# Nanobody design against the toxin RelE

The target is the addiction module toxin RelE from a Chromatiales bacterium.

Target sequence: MKLSFTSRASDDVQSIARFYARLHRSLGVDFINELYRTVSHLPANPELAPRVFRAYRRLTLRRFPYYVIYRIDREANLIRIAAVFHQHRRPDDWRGRVEEPTATYKITRIAA

Starting nanobody, numbered sequentially along the chain: EVQLVESGGGLVQAGGSLRLSCVASGITIENNFLAWYRQPPGNERDWVATIWEDSTAYADSVKGRFTVSRDNAKNTLYLQMNSLEPEDTATYYCWDFLANIWGQGTLVTVSS

The predicted pose of the binder on its target:
């Protein structure tokens, strides 16, 4: 099973990494590494976290005060990461996003 | 088609240096989270280094010896490896985190 970030989840990751990079040179990358380490276990154990809203599940990052919202798309054989948000934010902040049509992070084409 | 293609691997004596390249096609690397991983023979892939914007981080085992960098104009990620040790022998992979795309790998063999 592969990992896939939605376009909005990708934006979350970039915004958070940029916030940390302004605090210290290495913290943005430290956040990215911790996020990857945490979600990389999902392909082997997709039901690691319980459902918290509809089909969505929530993982906690150990070193950073953020939750990862994901779902299992068994038809596509994907783990879809839908949001990464601060643990003190209200659930309504991400629930609206996951009711929208899912968009996968799109690879930017090289300009001609 | 989006591809990452590693090159620059080979056989080198302990204490030597190599520079690996990872050329991206079909994707711009400028603002992407890019990493080097390595897979020693018979082992799992281990994280080596990550770069995003101006932030870098390194595994403890390579810190001070390896340098990750990129050339946005050439759409290329680099890994400069100095003071190579036999324990650095592995297939080296570049990886784009959010696109979840791996290169095919380039073999580095460090002889004692």
């Amino acid at each position: 099973m592969k990992l896939s970030f939605t376009s909005r989840a990708s934006d979350d990751v970039q915004s958070i990494a940029r916030f940390y990079a302004r605090l210290h040179r290495s913290l943005g990358v430290d956040f990215i590494n911790e996020l990857y380490r945490t979600v990389s276990h999902l392909p082997a154990n997709p039901e690691l976290a319980p459902r918290v809203f509809r089909a969505y599940r929530r993982l906690t990052l150990r070193r950073f005060p953020y939750y990862v919202i994901y779902r299992i798309d068994r038809e596509a054989n994907l783990i879809r990461i839908a949001a990464v948000f601060h643990q003190h934010r209200r659930p309504d902040d991400w629930r609206g996003r996951v009711e929208e049509p899912t968009a996968t992070y799109k690879i930017t084409r090289i300009a001609a | 088609e989006v591809q990452l293609v590693e090159s620059g691997g080979g056989l080198v004596q302990a204490g030597g240096s190599l520079r690996l390249s990872c050329v991206a096609s079909g994707i711009t690397i400028e603002n992407n989270f890019l990493a080097w991983y390595r897979q020693p023979p018979g082992n799992e892939r281990d994280w080596v280094a990550t770069i995003w914007e101006d932030s870098t981080a390194y595994a403890d085992s390579v810190k001070g010896r390896f340098t990750v960098s990129r050339d946005n104009a050439k759409n290329t990620l680099y890994l400069q490896m100095n003071s190579l040790e036999p324990e650095d022998t592995a297939t080296y992979y570049c990886w784009d985190f959010l696109a979840n795309i791996w290169g095919q790998g380039t073999l580095v063999t460090v002889s004692s």

All structures and binding outcomes here are computed predictions, not experimental measurements.

## Step 1: A57P

Does A57P hurt or help the binder's binding to RelE?

Prediction: It hurts. The binder's Ala57, in CDR2, rests against target Val29, whereas the proline variant cannot be placed confidently. Proline restricts the backbone and removes its amide hydrogen, which this site may not tolerate. The starting design remains the baseline.

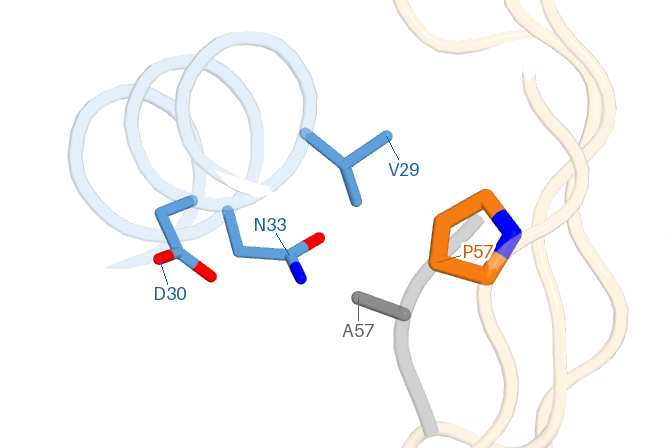
A57P beside target Val29, Asp30 and Asn33, with the old side chain gray, the new one orange and target residues blue. In every panel, a dashed line is a polar contact in that particular model; only those that persist from model to model count as bonds in the text.

## Step 2: A57S

Assume A57S is introduced. Is binding predicted to drop?

Prediction: No, it stays about level. Serine is nearly as small as alanine and still meets target Val29, although the binder's framework Tyr37 loses touch with target Tyr36. The baseline stands.

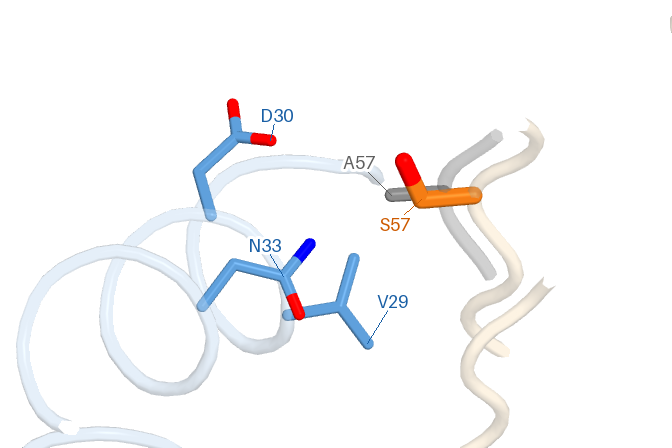
A57S with target Val29, Asp30 and Asn33.

## Step 3: G26Y, F33G, L98I

Do G26Y, F33G and L98I give RelE a stronger partner than the baseline?

Prediction: No, a weaker one, with no reliable pose. In the baseline's CDR1, Gly26 grazes target Thr108, and Phe33 covers the target's helical Val13, Gln14, Ala17 and Ile32. In CDR3, Leu98 contacts target Phe5, Ser10, Gln14 and Tyr105. Losing the phenylalanine ring is a plausible cause, but the replacements cannot be separated. None is kept.

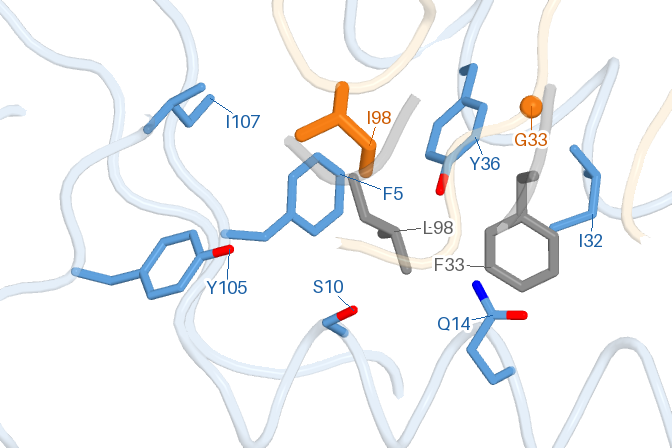
L98I and F33G near target Phe5, Ser10, Gln14 and Ile32.

## Step 4: S55Y, W95L, L98V

Could S55Y, W95L and L98V cost the binder some of its grip?

Prediction: No, the grip tightens. In CDR2, Ser55 hydrogen-bonds to the backbone of target Arg25; tyrosine instead lies against Ala21 and Arg25, where a broad ring may bury more surface. In CDR3, Leu95 keeps tryptophan's contact with target Tyr36, while Val98 retains target Phe5 and Ser10 but gives up Gln14 and Tyr105.

Other contacts shift both ways: binder Asn100 gains a hydrogen bond to target Tyr36, while binder Phe97 leaves target Phe5 and Leu35. No single replacement can take the credit, and all three enter the baseline.

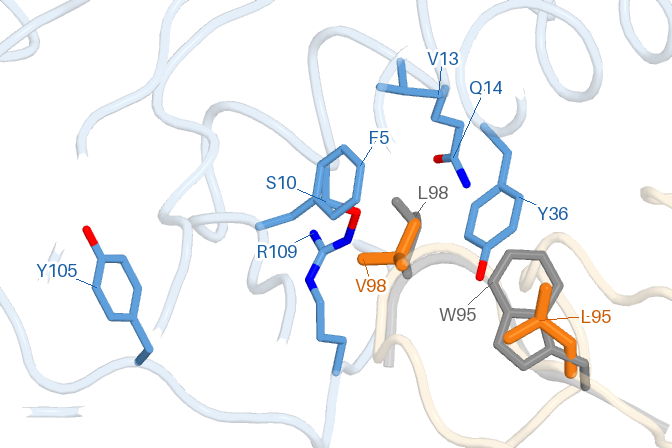
L98V and W95L near target Phe5, Ser10 and Tyr36.

## Step 5: N100T

Does the N100T variant show enhanced affinity over the baseline?

Prediction: Yes, enhanced. Asn100 in CDR3 touches target Leu3 and hydrogen-bonds to Tyr36. Threonine bonds instead to the Leu3 backbone and nestles against Leu3 and Phe5. Its hydroxyl and methyl groups seem to suit a strand offering both backbone polarity and nonpolar side chains. Thr100 is carried forward.

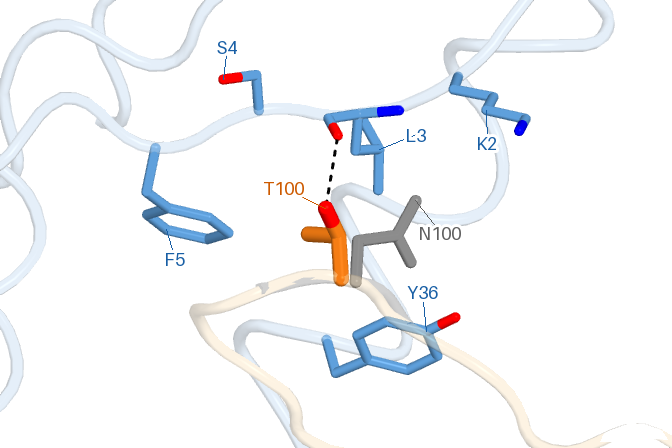
N100T with target Leu3, Phe5 and Tyr36.

## Step 6: N31D, Y55F, L95D, F97I

Do N31D, Y55F, L95D and F97I together hurt or help binding?

Prediction: They hurt greatly, and no dependable pose emerges. In the baseline, Asn31 of CDR1 makes a backbone hydrogen bond to target Gln14, and Tyr55 covers target Ala21 and Arg25. Binder Leu95 and Phe97 both meet target Tyr36, with Phe97 also reaching Ile32. Aspartate at 95 would put a charge against an aromatic ring, one possible cause among several. The set is dropped.

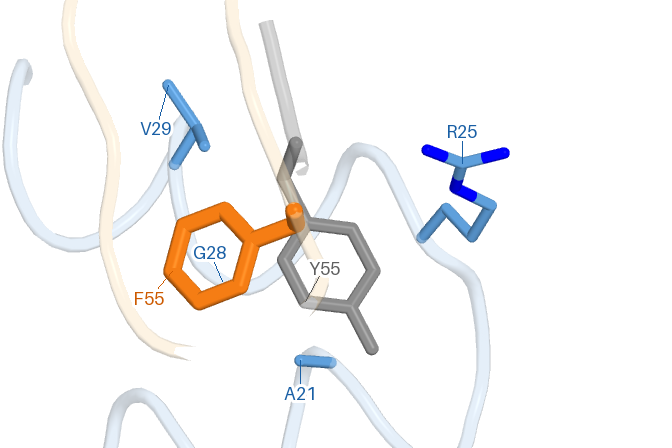
Y55F near target Ala21 and Arg25.

## Step 7: T50L, Y55I, L95W, T100L

Suppose T50L, Y55I, L95W and T100L are introduced. Is binding predicted to drop?

Prediction: Yes, sharply, and the placement becomes uncertain. The baseline's Thr50, in CDR2, touches target Val29 and hydrogen-bonds to Asn33. Leucine cannot supply that side-chain bond, nor the one from binder Thr100 to target Leu3. The ring at binder position 55 also goes. Trp95 is a less likely culprit, since the starting design accommodates it. The baseline is unchanged.

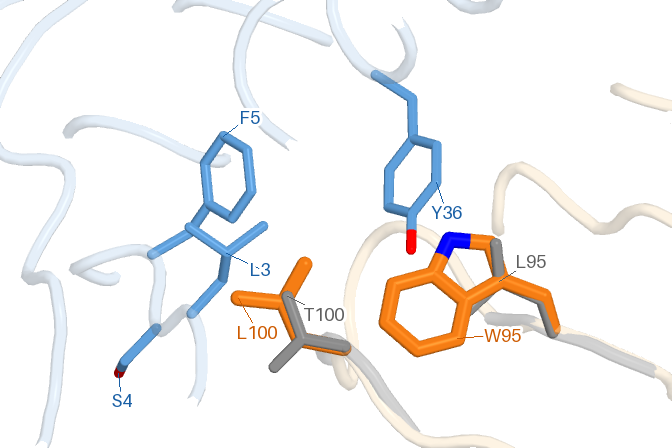
T100L and L95W, laid onto the earlier design's pose, near target Leu3, Phe5 and Tyr36.

## Step 8: W52F, Y55I, T100N

Would W52F, Y55I and T100N give RelE a stronger partner?

Prediction: No, a much weaker one, without a trustworthy pose. The baseline's Trp52, in CDR2, lies on target Ala17 and Arg18, next to where binder Tyr55 covers Ala21. Shrinking both may leave this helix poorly covered, while T100N undoes the replacement from step 5. All three are discarded.

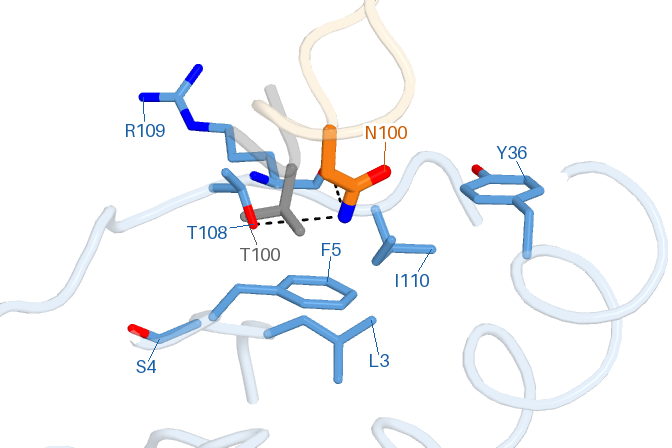
T100N near target Leu3, Phe5 and Tyr36.

## Step 9: F97Y

Could F97Y loosen the binder's grip?

Prediction: No, the grip stays much as before. Tyrosine preserves phenylalanine's contacts with target Ile32 and Tyr36 and adds a hydrogen bond to Asn33. That bond may only repay the cost of taking the polar groups out of water. The baseline keeps Phe97.

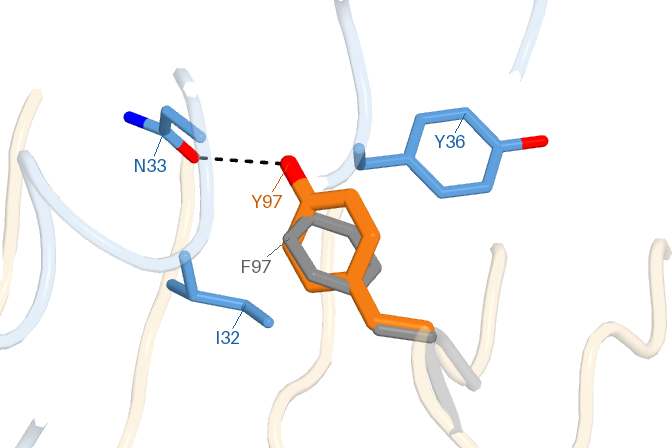
F97Y with target Ile32, Asn33 and Tyr36.

## Step 10: A57G

Does the A57G variant show higher affinity than the baseline?

Prediction: No, comparable. Without alanine's methyl group, the residue only brushes target Val29. That contact apparently contributes little, which suggests that proline's trouble in step 1 lies in backbone geometry or crowding. Ala57 stays.

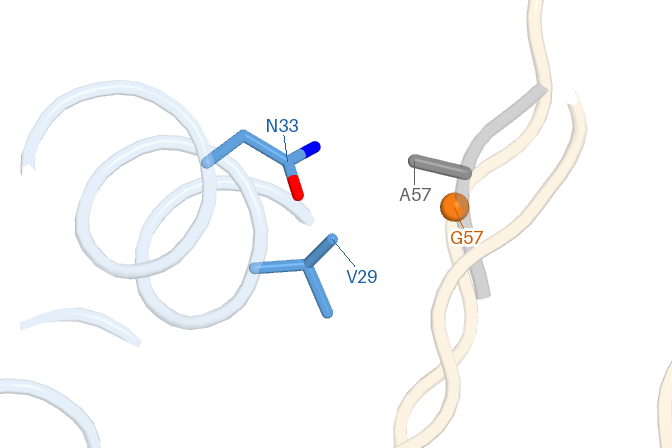
A57G with target Val29 and Asn33.

## Step 11: E53Q, Y55N, L95P, T100Y

Is binding hurt or helped by E53Q, Y55N, L95P and T100Y?

Prediction: It is badly hurt, and the binder cannot be confidently positioned. Glutamine cannot keep the salt bridge from CDR2's Glu53 to target Arg18, and Asn55 lacks the ring that covered target Ala21 and Arg25. Pro95 may distort CDR3 near target Tyr36, and Tyr100 may be too bulky beside target Leu3. Any of these could matter, and none is kept.

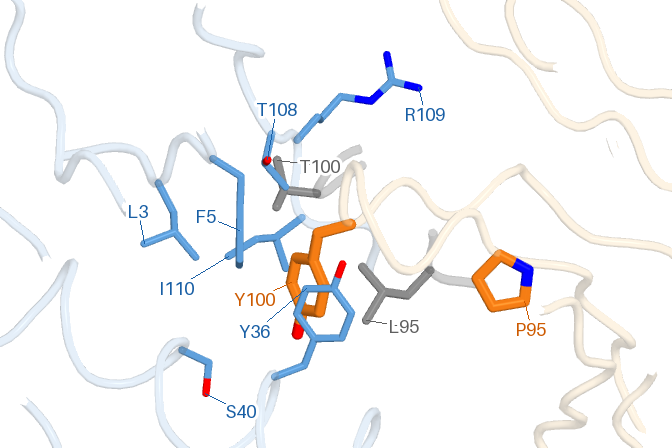
T100Y and L95P near target Leu3, Phe5 and Tyr36.

## Step 12: V98L

Assume V98L is introduced. Is binding predicted to fall?

Prediction: No, it rises. Leucine keeps valine's contacts with target Phe5 and Ser10 and extends to Val13, although binder Asn31 loses its backbone bond to target Gln14. The longer side chain probably fills this largely nonpolar patch better, hinting that step 4 gains despite L98V. Leu98 returns to the baseline.

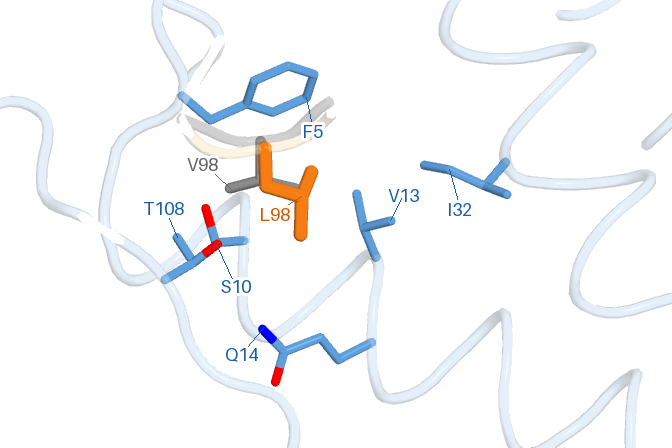
V98L with target Phe5, Ser10 and Val13.

## Step 13: F33V

Does F33V make the binder a stronger partner for RelE?

Prediction: No, a weaker one. Binder Phe33 spans target Gln14, Ala17 and Ile32, but valine reaches only Ile32. Binder Trp52 also picks up target Ile32, without making up the loss. A large side chain seems necessary to bridge these helices, consistent with the glycine variant in step 3. Phe33 stays.

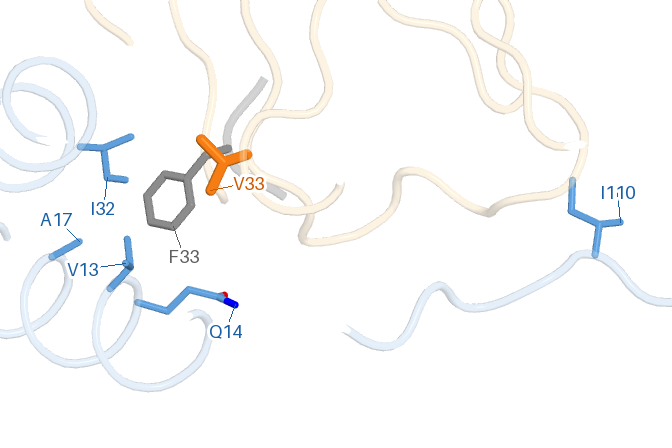
F33V with target Gln14, Ala17 and Ile32.

## Step 14: A57S

Could A57S cost the present baseline some grip?

Prediction: No, the grip is about the same. Serine again preserves the contact with target Val29. Elsewhere, binder Thr28 gains a backbone hydrogen bond with target Thr108, and binder Leu98 reaches target Tyr105, with no clear benefit. The replacement is not adopted.

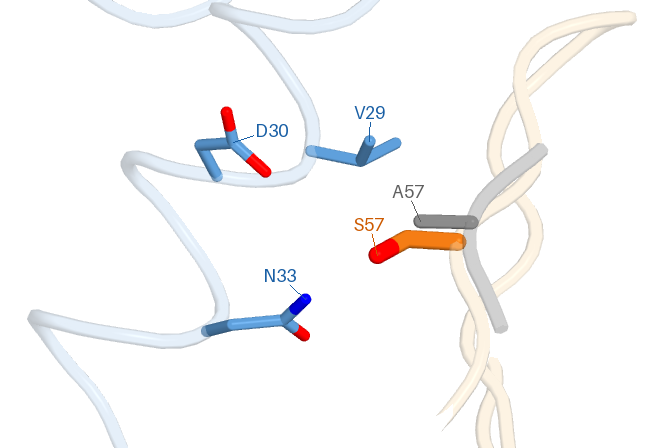
A57S beside target Val29, Asp30 and Asn33.

## Step 15: N31D, Y55S, T100N

Does the variant with N31D, Y55S and T100N show enhanced affinity?

Prediction: No, greatly diminished. Binder position 31 has no stable contact before or after. Ser55 bonds to the target's Arg25 backbone and touches Val29, but abandons tyrosine's packing on Ala21 and Arg25. Asn100 still touches target Leu3, yet loses the backbone bond and the Phe5 contact. These losses at 55 and 100 probably explain the decline, and the baseline stands.

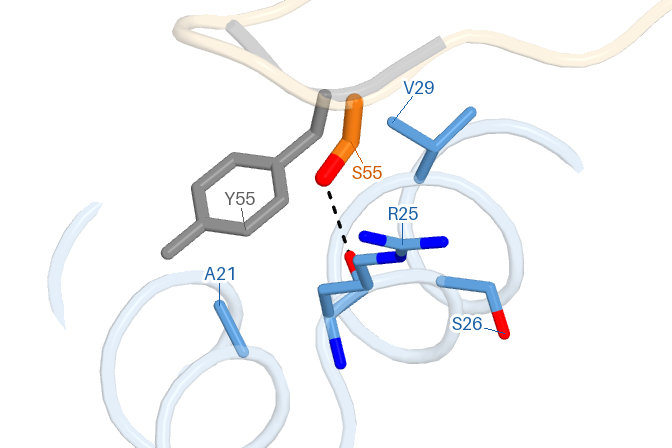
Y55S with target Ala21, Arg25 and Val29.

## Step 16: N31D, N32S, E53D

Do N31D, N32S and E53D hurt or help binding?

Prediction: Neither. CDR1 positions 31 and 32 make no lasting target contact in either form. The shorter Asp53 loses glutamate's salt bridge to target Arg18, so that bridge appears dispensable, unless the other replacements compensate. None is carried forward.

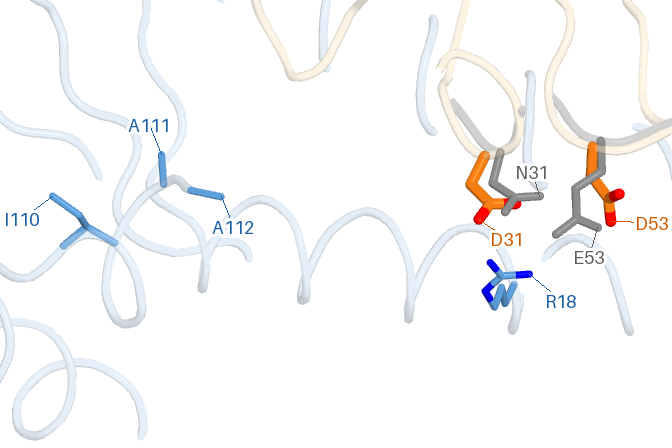
N31D and E53D with target Arg18, Ile110 and Ala111.

## Step 17: I27V, T50D, L95F

Suppose I27V, T50D and L95F are introduced. Is binding predicted to drop?

Prediction: Yes, steeply, with no convincing pose. In the baseline, Ile27 of CDR1 touches target Ile107, Thr50 meets target Val29 and Asn33, and Leu95 meets target Tyr36. Burying aspartate's charge beside Val29 could be costly, though the other replacements may contribute. The set is dropped.

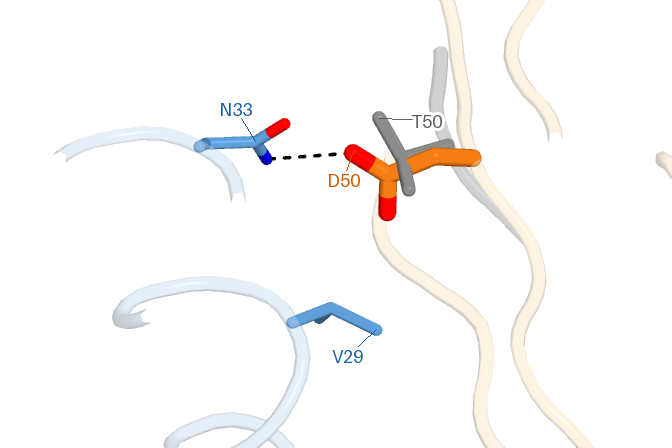
T50D near target Val29 and Asn33.

## Step 18: N32A, A57S, L95W, F97Y

Do N32A, A57S, L95W and F97Y give RelE a stronger partner than the baseline?

Prediction: Yes, a stronger one. Binder position 32, previously without a steady contact, now just reaches target Arg109. Ser57 stays on target Val29, and Trp95 presents a larger surface to target Tyr36 than leucine does. Tyr97 keeps target Ile32 and Tyr36 and adds the bond to Asn33. The target's C-terminal segment also finds new partners, with binder Val2 meeting Ile110 and binder Ile27 meeting Arg109 and Ile110.

A57S and F97Y are each about neutral alone, so the gain may come from N32A, L95W or the combination. All four are kept.

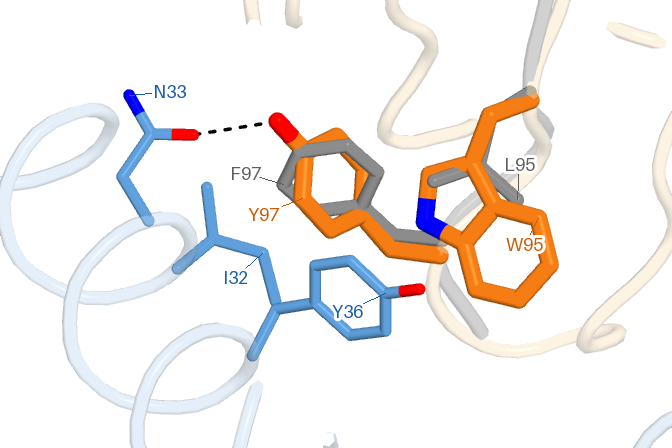
F97Y and L95W with target Ile32, Asn33 and Tyr36.

## The final design

The step 18 design is the best overall, with a confidently modelled interface and far better predicted binding than the start. Its net replacements are N32A, S55Y, A57S, F97Y and N100T.

Final sequence: EVQLVESGGGLVQAGGSLRLSCVASGITIENAFLAWYRQPPGNERDWVATIWEDYTSYADSVKGRFTVSRDNAKNTLYLQMNSLEPEDTATYYCWDYLATIWGQGTLVTVSS

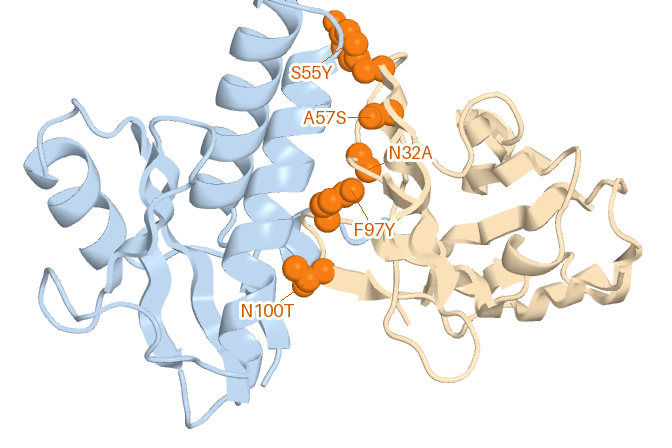
The final complex, with the target pale blue, the binder pale orange and side chains that differ from the start as orange spheres.

## What RelE wants from a binder

The clearest predicted preferences come from single replacements. They favor a small hydroxyl-bearing threonine at binder position 100, against the target's Leu3 and Phe5 strand. They also favor leucine over valine at 98, reaching target Phe5, Ser10 and Val13, and a large ring at 33, spanning target Gln14, Ala17 and Ile32.

With less direct support, the predictions favor aromatic binder residues along the helices: Trp52 and Tyr55 over target Ala17, Arg18, Ala21 and Arg25, and Trp95 and a ring at 97 around target Tyr36. Binder Thr50 pairs nonpolar contact at target Val29 with a hydrogen bond to Asn33. The final model also holds the target's C-terminal segment, including a salt bridge from binder Asp96 to Arg109, though contacts there vary between designs.

Binder position 57 accepts alanine, serine or glycine, and Glu53's salt bridge appears optional. The predictions argue against proline at 57 and against shrinking Phe33. More tentatively, since these changes occur only in groups, they disfavor aspartate at 50 or 95, proline at 95, bulky residues at 100 and loss of the ring at 55.